# Nanobody variants against nuclear transport factor 2A

The target is nuclear transport factor 2A from land plants (Embryophyta).

Target sequence: MDPDAVAKAFVEHYYSTFDANRPGLVSLYQEGSMLTFEGQKIQGSQNIVAKLTGLPFQQCKHNITTVDCQPSGPAGGMLVFVSGNLQLAGEQHALKFSQMFHLISNQGNYYVFNDIFRLNYA

Starting nanobody, numbered sequentially along its chain: QLQLVESGGGLVQAGGSMRLSCAASGSTPNGPRGWHRQAPGKQRELVAAIASKSTDYDDSVKGRFTISRDNTKNTVYLQMNSLKVEDTAVYYCSRLFTLSGKEGGYWGQGTQVTVSS

Predicted starting complex, target first:
Amino acid sequence: MDPDAVAKAFVEHYYSTFDANRPGLVSLYQEGSMLTFEGQKIQGSQNIVAKLTGLPFQQCKHNITTVDCQPSGPAGGMLVFVSGNLQLAGEQHALKFSQMFHLISNQGNYYVFNDIFRLNYA
Amino acid sequence: QLQLVESGGGLVQAGGSMRLSCAASGSTPNGPRGWHRQAPGKQRELVAAIASKSTDYDDSVKGRFTISRDNTKNTVYLQMNSLKVEDTAVYYCSRLFTLSGKEGGYWGQGTQVTVSS
Repeated sequence: MDPDAVAKAFVEHYYSTFDANRPGLVSLYQEGSMLTFEGQKIQGSQNIVAKLTGLPFQQCKHNITTVDCQPSGPAGGMLVFVSGNLQLAGEQHALKFSQMFHLISNQGNYYVFNDIFRLNYA
Repeated sequence: QLQLVESGGGLVQAGGSMRLSCAASGSTPNGPRGWHRQAPGKQRELVAAIASKSTDYDDSVKGRFTISRDNTKNTVYLQMNSLKVEDTAVYYCSRLFTLSGKEGGYWGQGTQVTVSS
């Protein structure tokens, strides 16, 4: 399998699910997974999705600008680095963001083990 | 809950063709899917993947297998052509991006494909 193809498919799925139905993201994480969201560390799939569904906006659109991917060691894992714009409903300016995912392969499936989200300030 | 049911396997002679189906129920039908296979004594391996805009294949099946989907039927297909004895395995479909095994319910029962020489 081509890591770039897997990374692109993941990014499409992640952000379309985020923008349409955030509770659906729970299946992408596990109890050992960690999200760092603007410096706040959150562990566990339920806690991570509770954080994301609790963000102070309802409707949003992620517009992806770049996707980079590297294999992470010999076990079939992948680092995925994303940059783009987050448009919140009712806001004039889109927010620039970066996000890193560490995907771990388990028996040919992939899940998010680490997730780091940052708004990009000047 | 998502349920995935594989079908279409059986016995086929080398050089033959077969189409497997993976019917989804209880979920939205448009998430990324993969076809995996497991031969006796071997680990399960991903052989084909489909997302909304792309497909990809293991090198051992490129040019012979084609993954496709029909969203009106919530079904993903694996068309297998030019089958070889080494393609003999139980074939499974799954969500591509999920925790496997431990979460339960995402692996189907599989469908046996046996390729005779």

All structures and binding effects here are computed predictions, not measurements.

## R to K at position 95

The binder's R95, in CDR3, hydrogen-bonds through its backbone to the target's N109. What happens with lysine there?

The variant ranks about the same, so the starting design remains the template for further mutations. K95 keeps the bond, as expected for a contact made by the main chain.

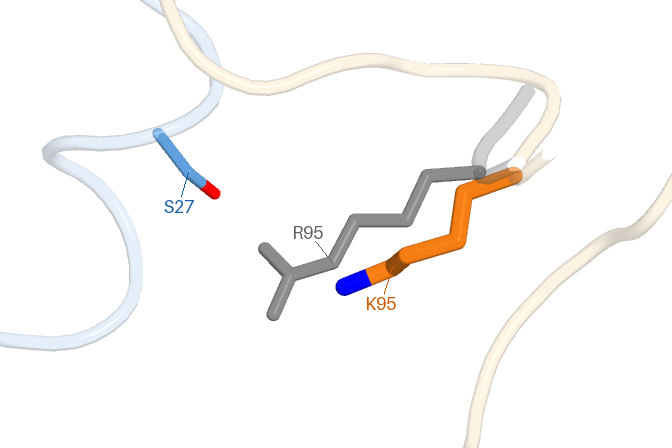
R to K at position 95 near the target's S27, with the old side chain gray, the new one orange and target residues blue. In every panel, a dashed line is a polar contact in that particular model; only those that persist from model to model count as bonds in the text.

## F to V at position 97

The ring of F97, also in CDR3, rests against the target's A9, F10, H13 and Y110. How does valine fare in its place?

It ranks worse, and F97 stays. No reliable bound arrangement emerges, perhaps because valine is too short to span these residues.

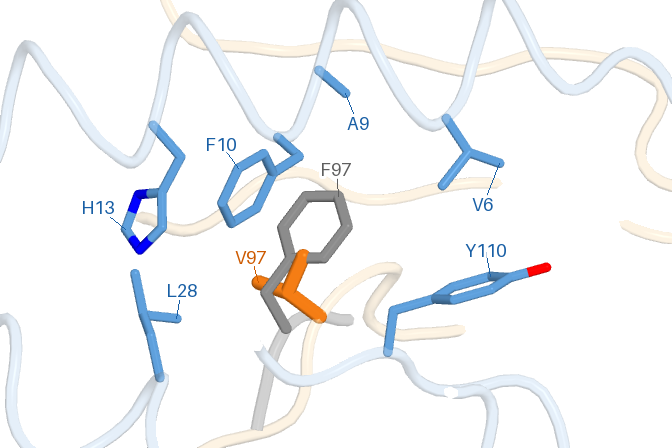
F to V at position 97, among the target's A9, F10, H13 and Y110.

## L to E at position 96

The binder's L96 pairs backbone to backbone with the target's Y110. What does glutamate do here?

It brings a predicted loss and is dropped. The binder's placement becomes uncertain. Glutamate has the same backbone groups, so the likely cost is a charge beside the target's aromatic ring.

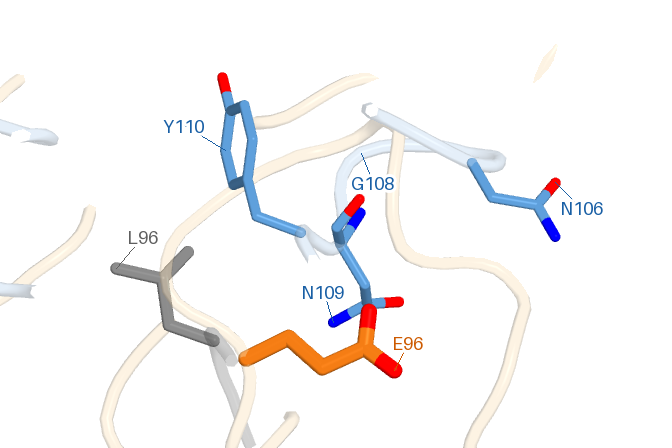
L to E at position 96, overlaid on the template's pose near the target's N109 and Y110.

## F to M at position 97

What if flexible methionine replaces F97 against the target's A9, F10, H13 and Y110?

The template keeps its ring, since this variant ranks worse. Its contacts cannot be assigned, but the result suggests that hydrophobicity alone is insufficient.

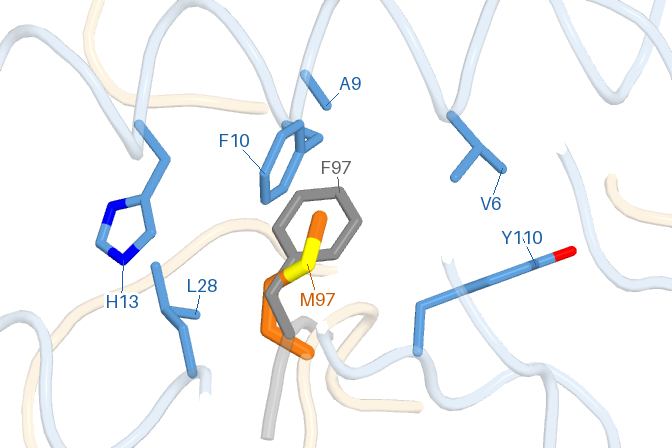
F to M at position 97, with the target's A9, F10, H13 and Y110.

## S to Y at position 94

The binder's S94 hydrogen-bonds to the target's N109. How does tyrosine, with its hydroxyl on a ring, compare?

The prediction is a loss, so serine stays. The complex has no dependable geometry, possibly because the ring crowds N109 and holds the hydroxyl too far out.

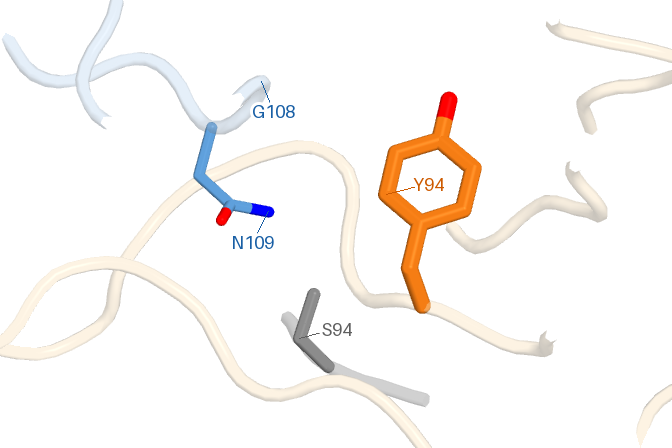
S to Y at position 94, beside the target's G108 and N109.

## F to I at position 97

Isoleucine is nonpolar and a little larger than valine. How does it suit F97's place against the target's A9, F10, H13 and Y110?

It ranks worse and is set aside. The pose is unresolved, though a branched chain probably cannot mimic a flat aromatic face.

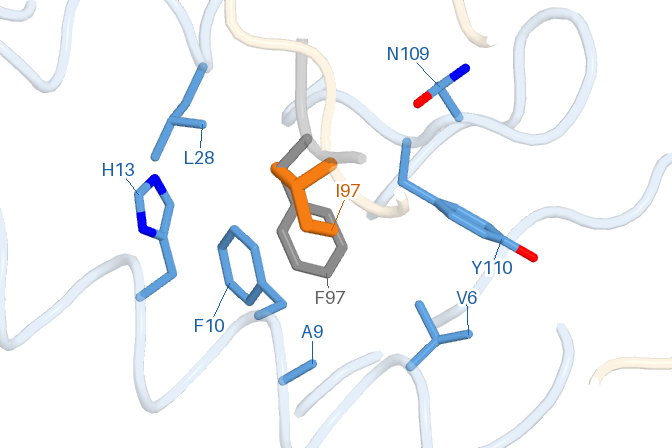
F to I at position 97, facing the target's A9, F10, H13 and Y110.

## D to M at position 56

In CDR2, D56 touches the target's M1 and A5 and hydrogen-bonds to the backbone of its D2, close to that residue's negative charge. What follows from switching to methionine?

A large predicted gain follows, and this variant becomes the template. M56 gives up the hydrogen bond and lies against the target's M1, A5 and V6. Removing charge repulsion while covering a nonpolar patch plausibly explains the gain. Elsewhere, the binder's H36 gains a hydrogen bond to the target's N109, while its R44 and L46 settle against the target's Q107 and G108, respectively.

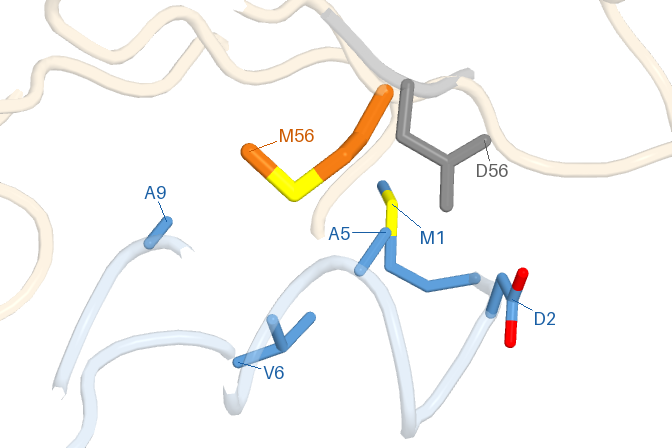
D to M at position 56, with the target's M1, D2, A5 and V6.

## F to E at position 97

F97 now touches the target's V6 as well as A9, F10, H13 and Y110. What is the effect of glutamate?

The variant ranks far worse and is discarded. No trustworthy pose is found, and burying a carboxylate in this largely nonpolar site is probably costly.

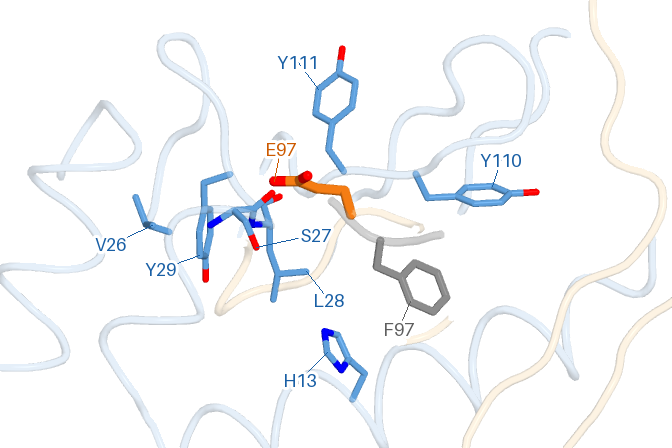
F to E at position 97, overlaid on the template's pose near the target's H13, L28 and Y110.

## M to F at position 56

Suppose phenylalanine takes over from M56 against the target's M1, A5 and V6. Which way does the ranking go?

The predicted loss is large, so methionine stays. The binder shifts, with F56 meeting the target's M1, A5, K8 and A9. New hydrogen bonds form to the target's E12 and M1, but the binder's H36 loses contacts with G108 and N109, and its R44 stops packing against Q107. A rigid ring seems to fit only by displacing the framework.

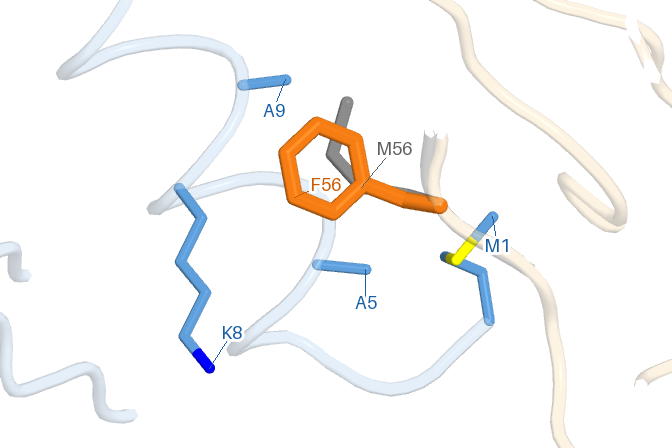
M to F at position 56, with the old binder overlaid on the new pose beside the target's M1, A5, K8 and A9.

## L to I at position 99 and K to R at position 102

The binder's L99 touches the target's S27 and Q30 and shares a backbone hydrogen bond with S27, while its K102 has no steady partner. What do isoleucine and arginine do together?

The pair ranks better, and both mutations enter the template. I99 contacts the target's Y29, Q30 and Y111 without the S27 bond, R102 finds no lasting contact, and the binder's H36 loses its bond to N109. The repacking may help, but neither mutation is tested alone.

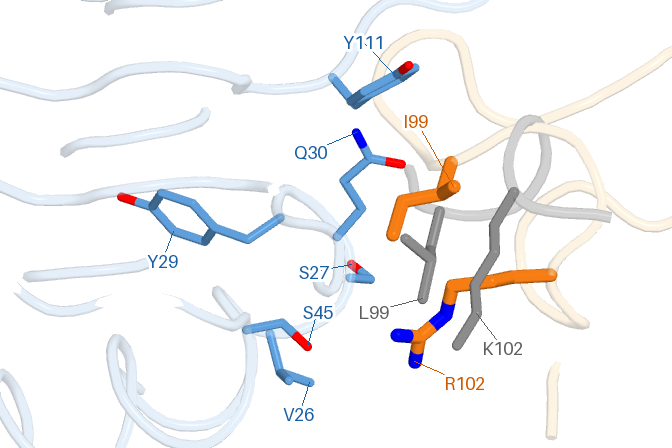
L to I at position 99 and K to R at position 102, with the target's S27, Y29, Q30 and Y111.

## S to G at position 52 and F to L at position 97

The binder's S52 hydrogen-bonds to the target's E12, and F97 covers the target's V6, A9, F10, H13 and Y110. What if they become glycine and leucine?

This combination ranks far worse, and neither is kept. The binder cannot be placed reliably, and the missing hydroxyl, the missing ring or both could be responsible.

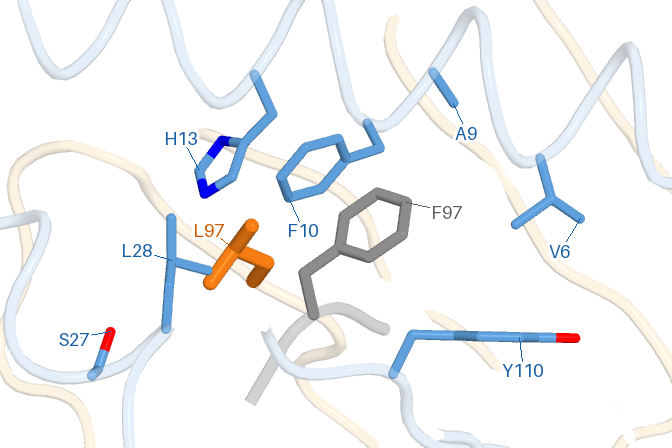
F to L at position 97, overlaid on the template's pose among the target's F10, H13 and Y110.

## S to N at position 94

How does asparagine, another hydrogen-bonding residue, compare with S94 as a partner for the target's N109?

It ranks worse, leaving serine in place. N94 only grazes N109, which suggests that the bond depends on serine's short reach.

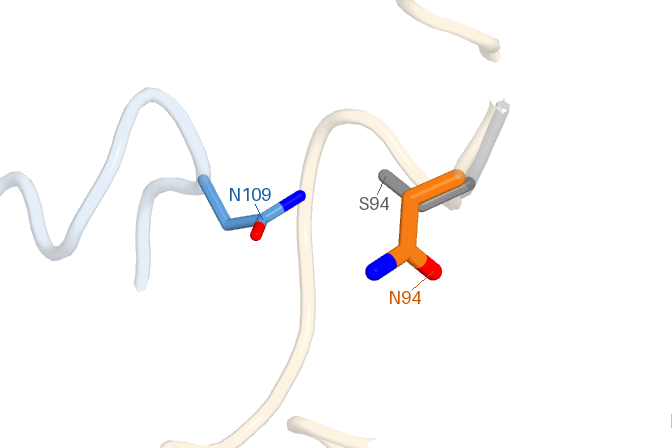
S to N at position 94, next to the target's N109.

## F to Y at position 97

Tyrosine adds a hydroxyl to the ring that F97 sets against the target's V6, A9, F10, H13 and Y110. Does that matter?

It gives a large predicted loss, and phenylalanine remains. No clear binding mode emerges. The hydroxyl may lack room or a hydrogen-bond partner.

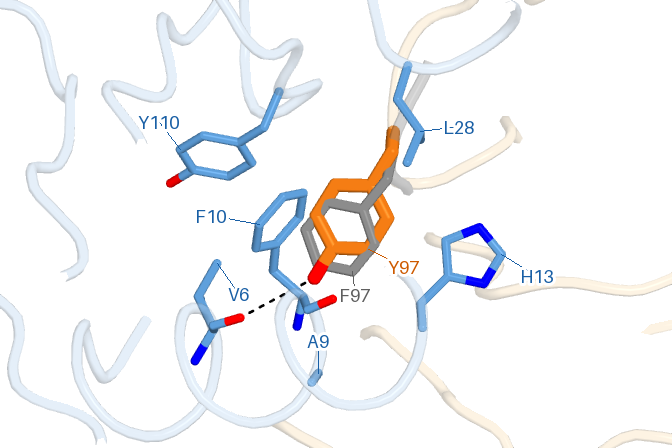
F to Y at position 97, amid the target's V6, F10, H13, L28 and Y110.

## I to S at position 99

The binder's I99 leans on the target's Y29, Q30 and Y111. What happens with small, polar serine?

The variant ranks better and takes over as the template. S99 keeps those neighbours, restores the backbone pairing with the target's S27, and hydrogen-bonds to the backbone of S27 and Y29. Its hydroxyl apparently satisfies main-chain groups that a hydrocarbon cannot.

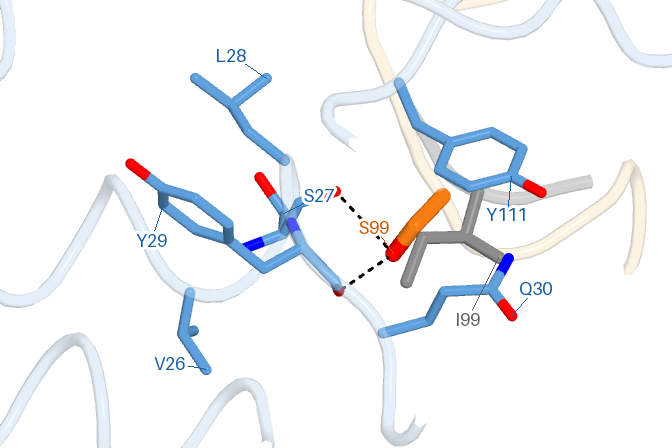
I to S at position 99, with the target's S27, Y29, Q30 and Y111.

## Y to H at position 57

The binder's Y57 only brushes the target's M1. Does histidine make a difference?

The ranking is essentially unchanged, and the template keeps tyrosine. H57 is just as peripheral, which probably explains the indifference.

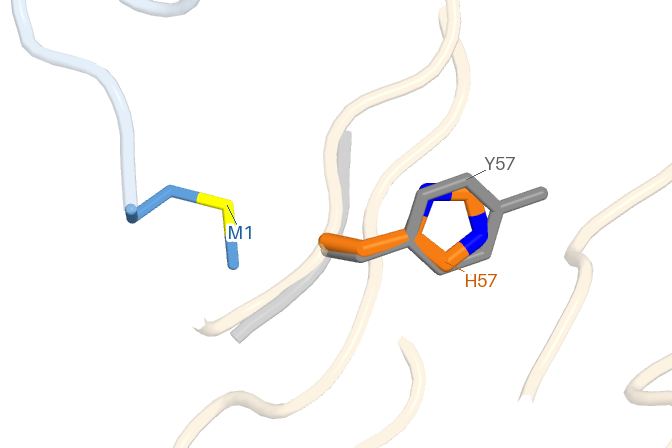
Y to H at position 57, near the target's M1.

## A to F at position 51

The binder's A51 sits against the target's A9. What comes of enlarging it to phenylalanine?

The variant ranks far worse, so alanine stays. F51 still touches A9, and the binder's F97 gains a backbone bond to the target's N109. However, the binder's S94 loses its N109 bond, and L96 loses both pairing and packing with the target's Y110. The extra bulk may lever CDR3 out of position.

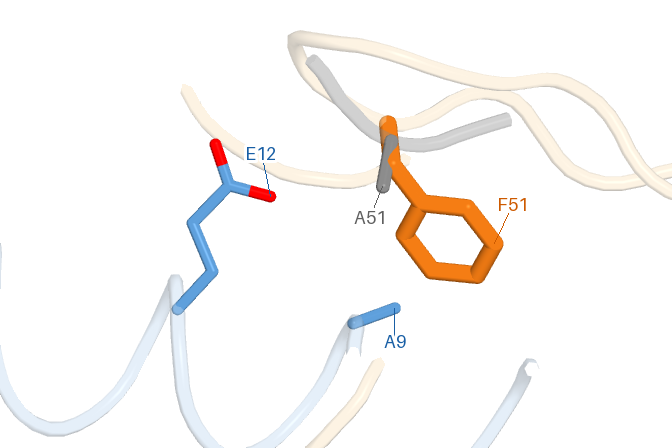
A to F at position 51, beside the target's A9 and E12.

## T to I at position 98 and S to D at position 99

The binder's T98 touches the target's N109 and pairs with Y110, while S99 bonds to the target's backbone at S27 and Y29. How do isoleucine and aspartate fare?

Together they give a predicted loss and are left behind. I98 keeps threonine's contacts and adds the target's S27. D99 retains the S27 backbone pairing but loses the side-chain bonds and Y29 packing, and the binder's R44 no longer rests on Q107. Losing the serine hydroxyl is a plausible cause, though the mutations are not separated.

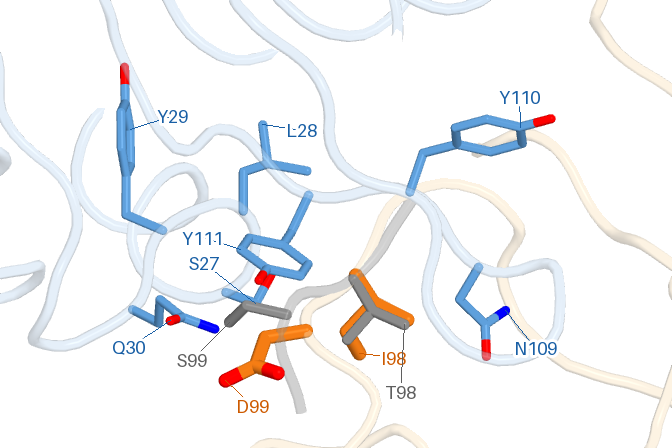
T to I at position 98 and S to D at position 99, with the target's S27, Y29, N109 and Y110.

## M to Q at position 56 and F to V at position 97

In this template M56 touches the target's A5 and V6, and F97 its V6, A9, F10, H13 and Y110. What results from glutamine and valine?

The predicted loss is large, and the template stands. No convincing pose is found. Valine alone ranks worse in an earlier template, so it probably contributes, while glutamine's share is unknown.

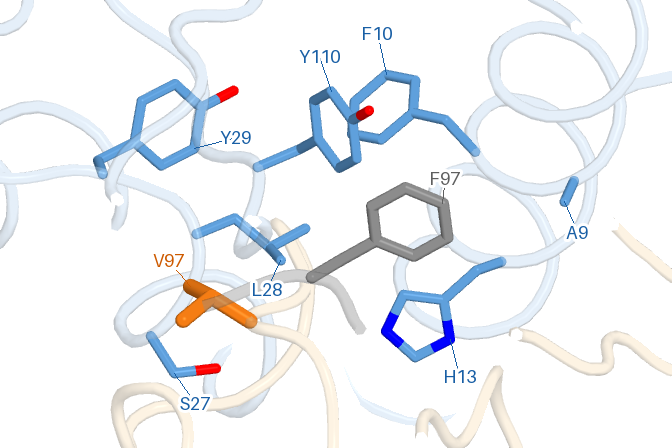
F to V at position 97, overlaid on the template's pose near the target's F10, H13 and Y110.

## P to T at position 32 and S to F at position 94

P32, in CDR1, rests on the target's H13, and the binder's S94 bonds to N109. Where do threonine and phenylalanine leave the design?

It ranks far worse, and neither mutation is retained. Its contacts are uncertain. Crowding at position 94 would match the tyrosine result, but losing proline may also matter.

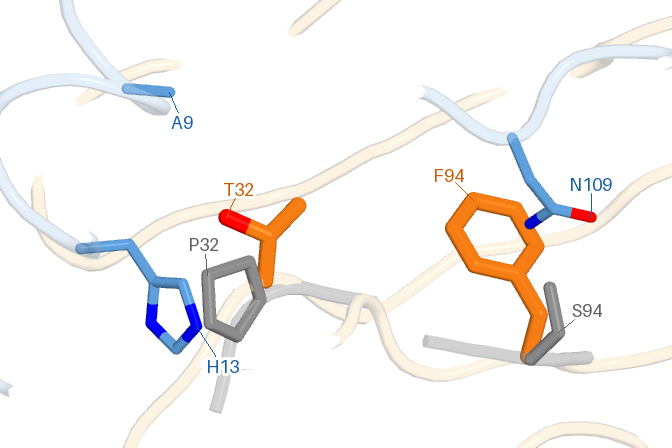
P to T at position 32 and S to F at position 94, overlaid on the template's pose with the target's A9, H13 and N109.

## What does this target want from a binder?

The best design carries D to M at position 56, L to S at position 99 and K to R at position 102. It ranks far better than the start, with a confidently predicted interface.

Final sequence: QLQLVESGGGLVQAGGSMRLSCAASGSTPNGPRGWHRQAPGKQRELVAAIASKSTMYDDSVKGRFTISRDNTKNTVYLQMNSLKVEDTAVYYCSRLFTSSGREGGYWGQGTQVTVSS

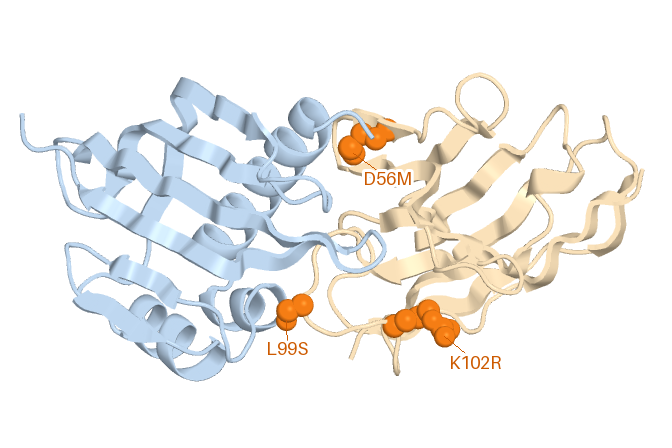
The final complex, with the target pale blue, the binder pale orange and side chains that differ from the start as orange spheres.

The predictions favor phenylalanine at binder position 97, between the target's first helix and Y110, over every replacement tried. Flanking it, L96 and T98 pair with the backbone of the target's Y110. Small hydroxyl side chains are preferred at position 94, for the target's N109, and at position 99, for its backbone at S27 and Y29.

In CDR2, they favor flexible, nonpolar methionine at position 56 against the target's A5 and V6, and a small residue at position 51. The best design also retains S52 against the target's E12 and P32 against its H13, though neither is tested alone. Positions 57 and 95 tolerate the substitutions tried.

They argue against negative charge at positions 56, 96 and 97, and against bulky rings at positions 51, 56 and 94.